# Mutational analysis of a minibinder against a Tim44-like domain

The site on this Tim44-like domain-containing protein from Actinoplanes poses a mixed chemical problem: an exposed strand edge, with backbone groups available for hydrogen bonding, lies beside helices bearing both nonpolar and acidic side chains. A 63-residue minibinder was varied against this surface, each variant being built on and compared with the current lead. All structures and binding changes were computed by a predictive model, and none was measured.

Target sequence: MLVSLYDDATEIKRTDPNIVLVEFLGAYLTDRDDQEAELYSCKAGVEFSQLREFRDEVKRVEVNYSVGIVVAWKNLSIQVLGNRATARVDIVRTISGGGEETFDPWKFEMSDEDGWRVCSADPA

Starting binder sequence: DDEYTIIIEAESNNRDENGRRYFPGTIYYYDSKGRLIRIDYVLYYFNSPYEPERTEYFYYDDN

Predicted structure:
């Protein structure tokens, strides 16, 4: 089973909810890459409509004002209880070359069903 | 007791010379009584196995 062994060596591990969340945030918000973000998302029952609107608003501002916006995060806290976790984080928008930062508090719900995944995101 | 809290102190937009995302930081783990039980010192590259550079554990006397 050499192919299976090499596949295991490259398989994404979802054992740490904090790592899964930062991977999701990087993929979804920083790189705006839906396919990569799906690797860290719940397989059913996901609710990202408000986070998608946040990302869409970032795009609209970039286009309307001809600016770049870097999306990052700070102050990440995760409360884990069994196979569920709730994360709180400030999502930070920074205009490239500007210096003004906007902080938006968000709450993420996560589930561990054969690995940790992000299931929902809502403004806190 | 299966409740704990994780606090991450790190920067989220670091890239190396090759454009790889990474986060240098410190991850704090607290038990359900709010006591610090573990610190991970990390230089984590995204999409790679999680392996902290150093981990410290804290144990409490239950006499």

In the starting model, the binder's first strand paired with the target's backbone between L76 and G82, while its later strands and loops met the helices. All mutations were in the binder.

## I8V and N47R

The modelled interaction got stronger with I8V and N47R. On the first strand, valine lost isoleucine's contact with target N18 but kept those with W73 and L76. At loop position 47, arginine traded hydrogen bonds to target E36 and Y40 for a salt bridge to E36, a plausible match for this acidic patch. Their contributions were not separated, and both were carried forward.

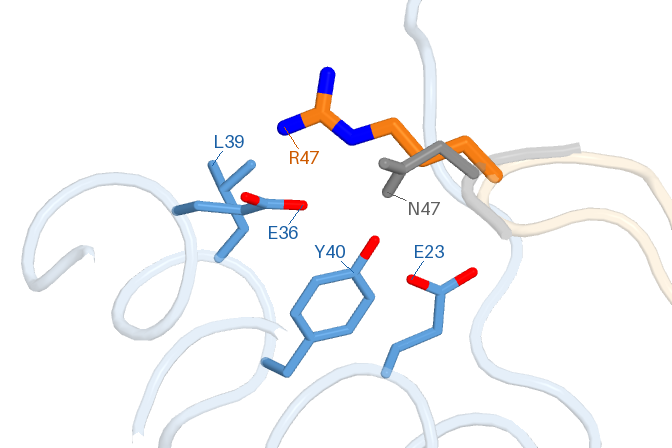
N47R is shown with target E23, E36, L39 and Y40, with the old side chain gray, the new one orange and target residues blue. Here and below, any dashes link polar atoms that lie close in one sampled model; the description keeps to bonds found in a majority of the models.

## F46Y

F46Y was predicted to be beneficial and joined the current lead. The loop's aromatic ring still lay against target V22 and E23, while the added hydroxyl hydrogen-bonded to W73. The gain probably came from adding a polar bond without sacrificing packing, perhaps helped by new contacts from binder A10 and F23 to that tryptophan.

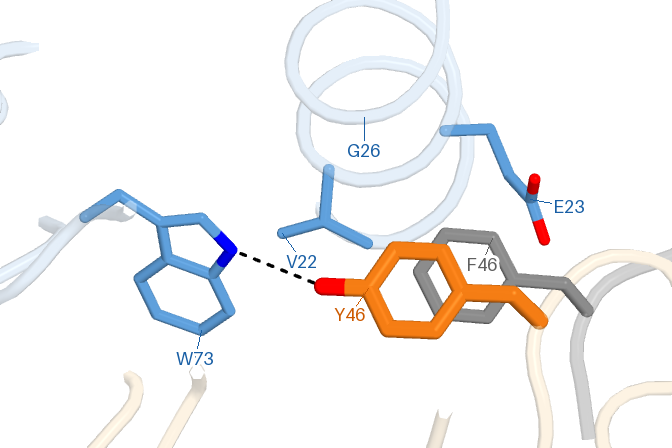
F46Y is shown with target V22, E23, G26 and W73.

## F23D

F23D, on the third strand, was predicted to diminish binding sharply. Phenylalanine had rested against target V22 and W73, which aspartate scarcely reached. A short, charged group was probably a poor cover for this nonpolar patch.

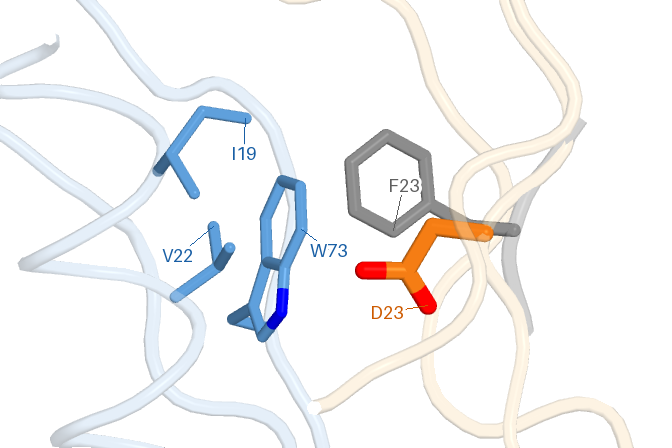
F23D is shown with target I19, V22 and W73.

## V8I and N13M

Combining V8I with N13M weakened the modelled interaction. Isoleucine regained target N18, and the loop methionine settled against target V70 and A72. However, binder I6, I7 and A10 each lost a packing contact, suggesting that the first strand sat less well.

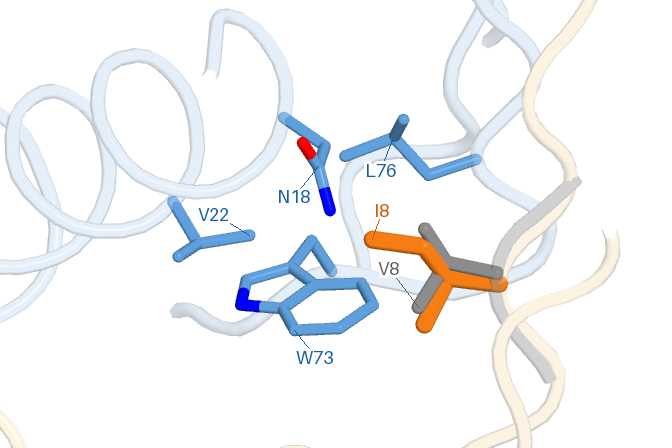
V8I is shown with target N18, V22, W73 and L76.

## R47Y

R47Y was predicted to be deleterious. Tyrosine preserved the backbone hydrogen bond to target E23 and the packing against E36, but could not form the salt bridge. Positive charge therefore appeared more useful here than bulk alone.

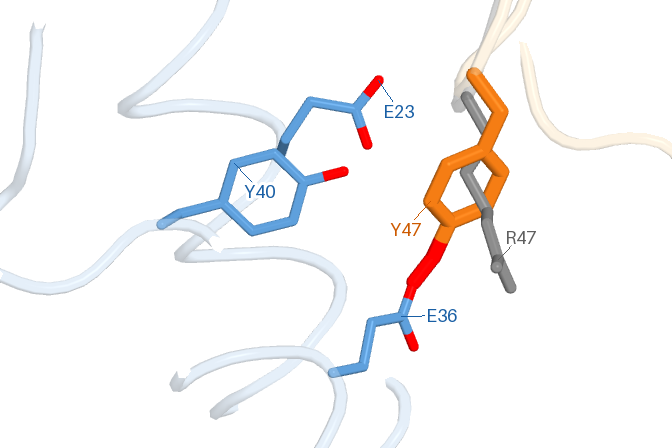
R47Y is shown with target E23, E36 and Y40.

## I7S and V8Y

With I7S and V8Y, the modelled interaction became much weaker. Serine gave up most of isoleucine's contact with target S77. Tyrosine reached target V22, but binder Y46 lost its bond to target W73, possibly through crowding.

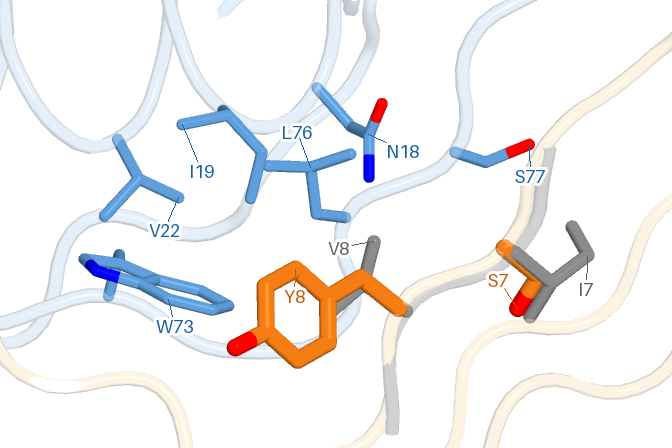
V8Y and I7S are shown with target V22, W73, L76 and S77.

## V8I and F23D

V8I paired with F23D was predicted to be strongly deleterious. Isoleucine added contacts with target N18 and I78, while aspartate again left V22 and W73 almost untouched. Given its effect alone, F23D could account for the decline.

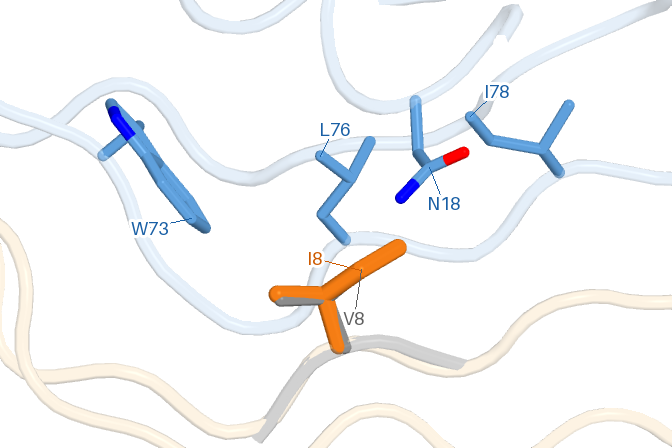
V8I is shown with target N18, W73, L76 and I78.

## S12F and R21S

S12F and R21S together diminished predicted binding. The loop phenylalanine still touched target W73 but lacked serine's hydrogen bond to its backbone. On the third strand, removing arginine eliminated packing against target G26 and T30 and a salt bridge to D31. Either loss may have mattered.

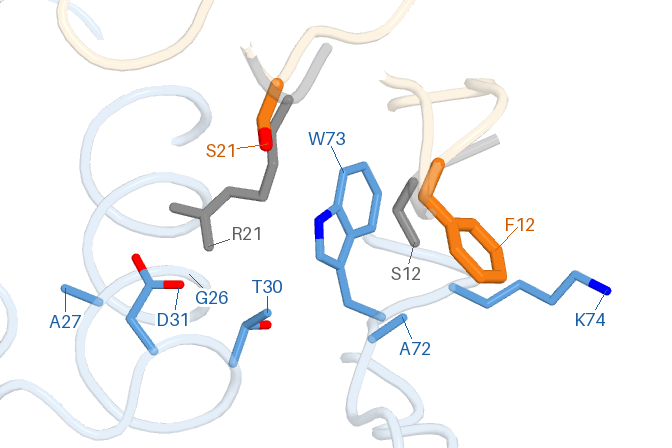
S12F and R21S are shown with target G26, T30, D31 and W73.

## A10I

A10I made the modelled interaction far weaker. Both side chains met target W73 from the first strand, but contacts elsewhere disappeared, including binder Y46's hydrogen bond to that tryptophan. The branched isoleucine may have been too bulky for close approach.

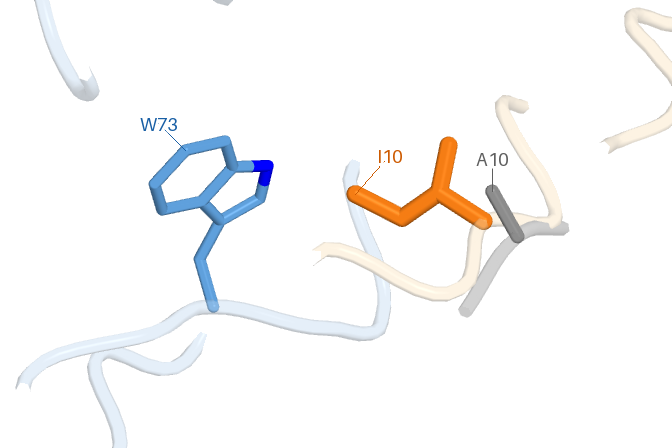
A10I is shown with target W73.

## I6Y and F23I

Predicted binding fell steeply with I6Y and F23I. Previously, I6 had contacted target P17 and N18, and F23 had covered target V22 and W73. The variant could not be placed reliably on the target, so no new contacts could explain the result.

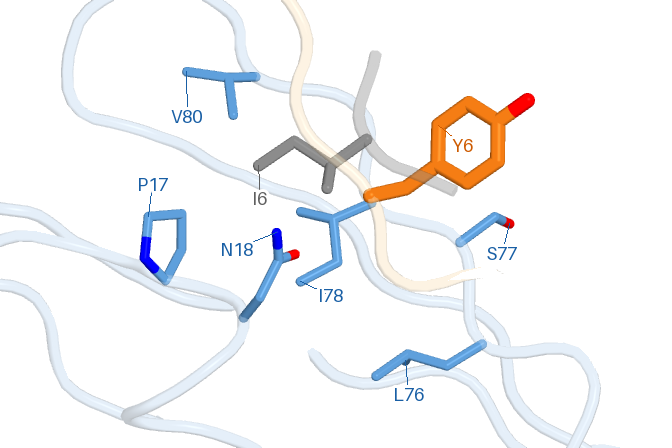
I6Y is shown with target P17, N18, I78 and V80.

## R21K and Y44R

R21K with Y44R was predicted to be highly deleterious. Lysine kept the salt bridge to target D31, and the fourth-strand arginine formed one with E23. Yet tyrosine's packing against target I19 and E23 vanished, as did several contacts with W73. An added charge pair apparently could not compensate.

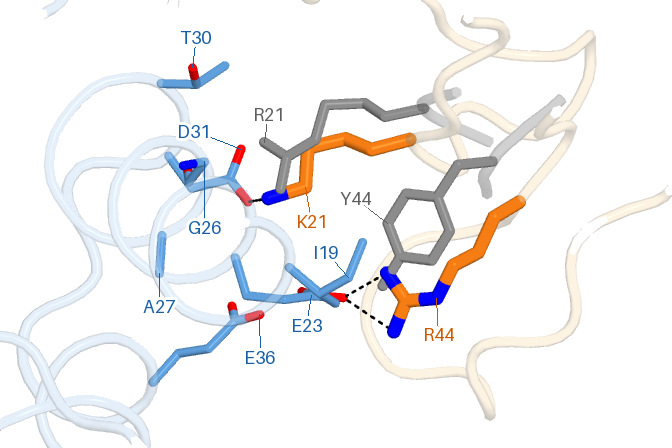
R21K and Y44R are shown with target I19, E23, T30 and D31.

## S12D and R47K

S12D and R47K were predicted to boost binding, and both entered the current lead. Aspartate retained the hydrogen bond to target W73's backbone, added one to its side chain and lay against A72. Lysine bridged both target D31 and E36, while binder R21 exchanged its D31 salt bridge for a hydrogen bond to target T30. Either loop's richer polar network could have supplied the gain.

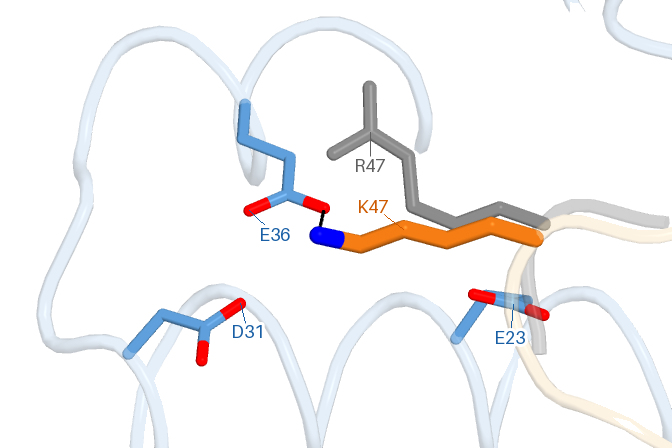
R47K is shown with target E23, D31 and E36.

## Y29Q and Y44F

The modelled interaction weakened greatly with Y29Q and Y44F. Third-strand Y29 had only grazed target N18, and glutamine made no stable contact. Phenylalanine kept target I19 and gained N18 but, lacking a hydroxyl, lost the bond to E23. The binder also shifted, loosening its D12 contacts; either mutation could have been responsible.

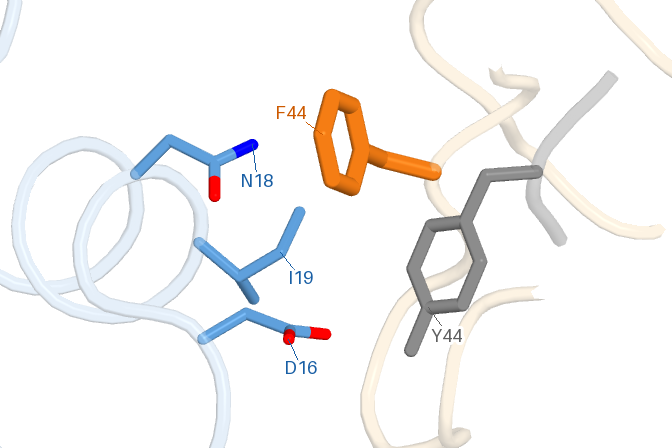
Y44F is shown with target D16, N18 and I19, with the old binder superimposed on the new pose.

## V8M and Y46K

V8M plus Y46K was predicted to diminish binding severely. Methionine added contact with target V22, but lysine merely brushed E23, forfeiting tyrosine's packing and its bond to W73. Nearby acids did not seem to make a cation an adequate substitute for the ring.

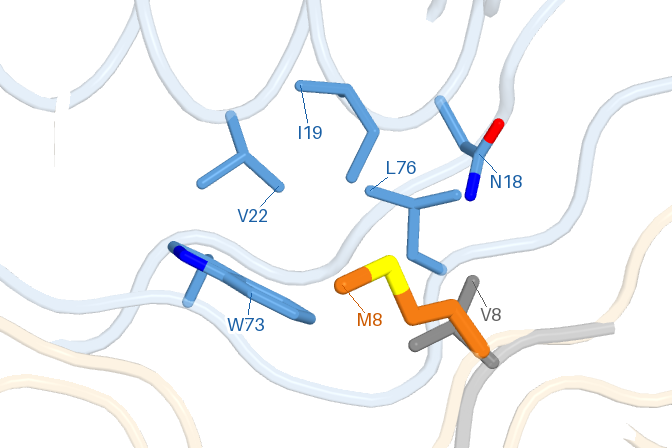
V8M is shown with target V22, W73 and L76.

## Y46D and K47R

Y46D and K47R left the modelled interaction much weaker. Aspartate replaced the ring with a negative charge near target E23 and E36, where repulsion was likely. Arginine held neither of lysine's salt bridges, although it had paired with E36 earlier, suggesting a disturbed loop.

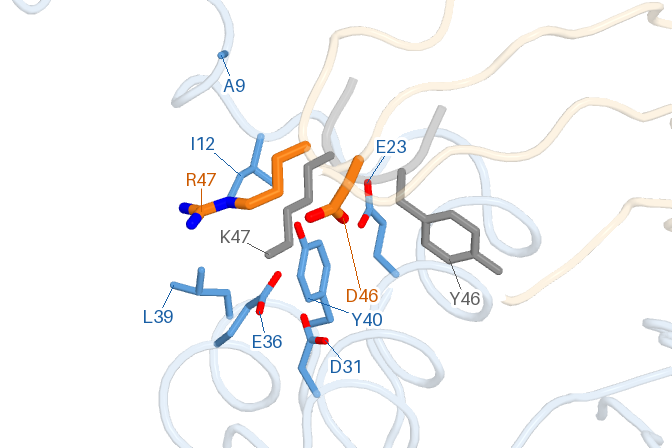
K47R and Y46D are shown with target E23, D31, E36 and Y40.

## T5Y

T5Y was predicted to be neutral and was not retained. Threonine had only skimmed target I78 and Q79, whereas tyrosine packed against and hydrogen-bonded to Q79. These first-strand contacts may simply have replaced comparable interactions with water.

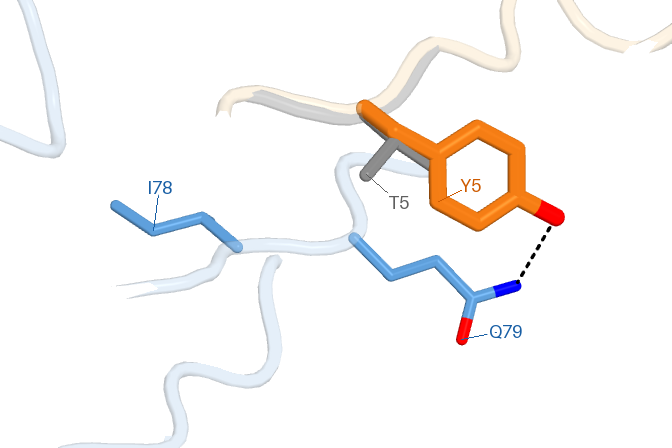
T5Y is shown with target I78 and Q79.

## D2H and T5M

D2H with T5M was predicted to be strongly deleterious. Near the binder's amino terminus, histidine lost the backbone hydrogen bond to target G82, while methionine hardly engaged Q79. Binder I7 and D12 also lost contacts, consistent with loosening along the paired strand.

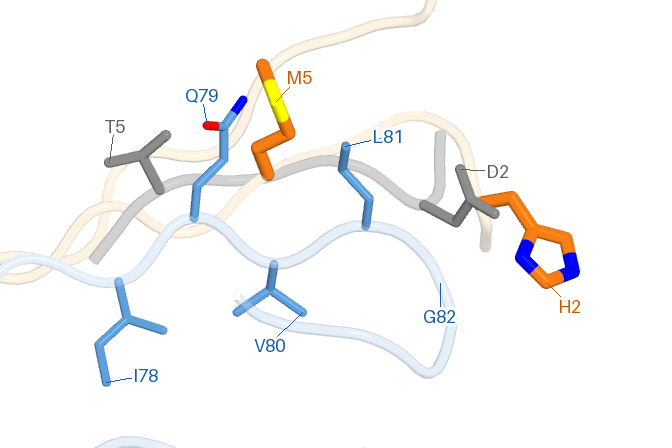
D2H and T5M are shown with target I78, Q79, V80, L81 and G82.

## The final design and the target's preferences

The best design came from the S12D and R47K variant and differed from the start by I8V, S12D, F46Y and N47K. Its predicted binding was far stronger, and its interface was confidently modelled.

Final binder sequence: DDEYTIIVEAEDNNRDENGRRYFPGTIYYYDSKGRLIRIDYVLYYYKSPYEPERTEYFYYDDN

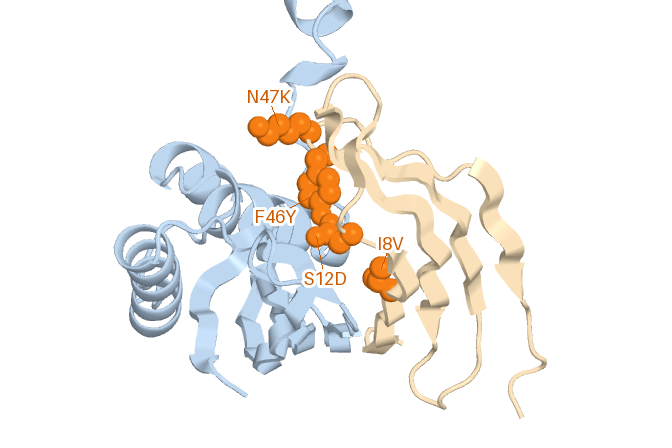
The final complex is shown with the target pale blue, the binder pale orange and side chains that differ from the start as orange spheres.

The predictions favored backbone pairing of binder positions 2, 4, 6 and 8 with the target's strand edge, together with a close fit around target W73. That fit drew on compact V8 and A10, a small hydrogen-bonding residue at 12 and aromatic F23. Facing the helices, tyrosines at binder positions 44 and 46 combined packing with hydrogen bonds to target E23 and W73, respectively, while a cation at 47 complemented target D31 and E36.

Although several comparisons involved paired mutations, the predictions argued against extra bulk at binder positions 8 and 10, charges in place of the rings at 23, 44 and 46, and new contacts gained at the expense of existing ones.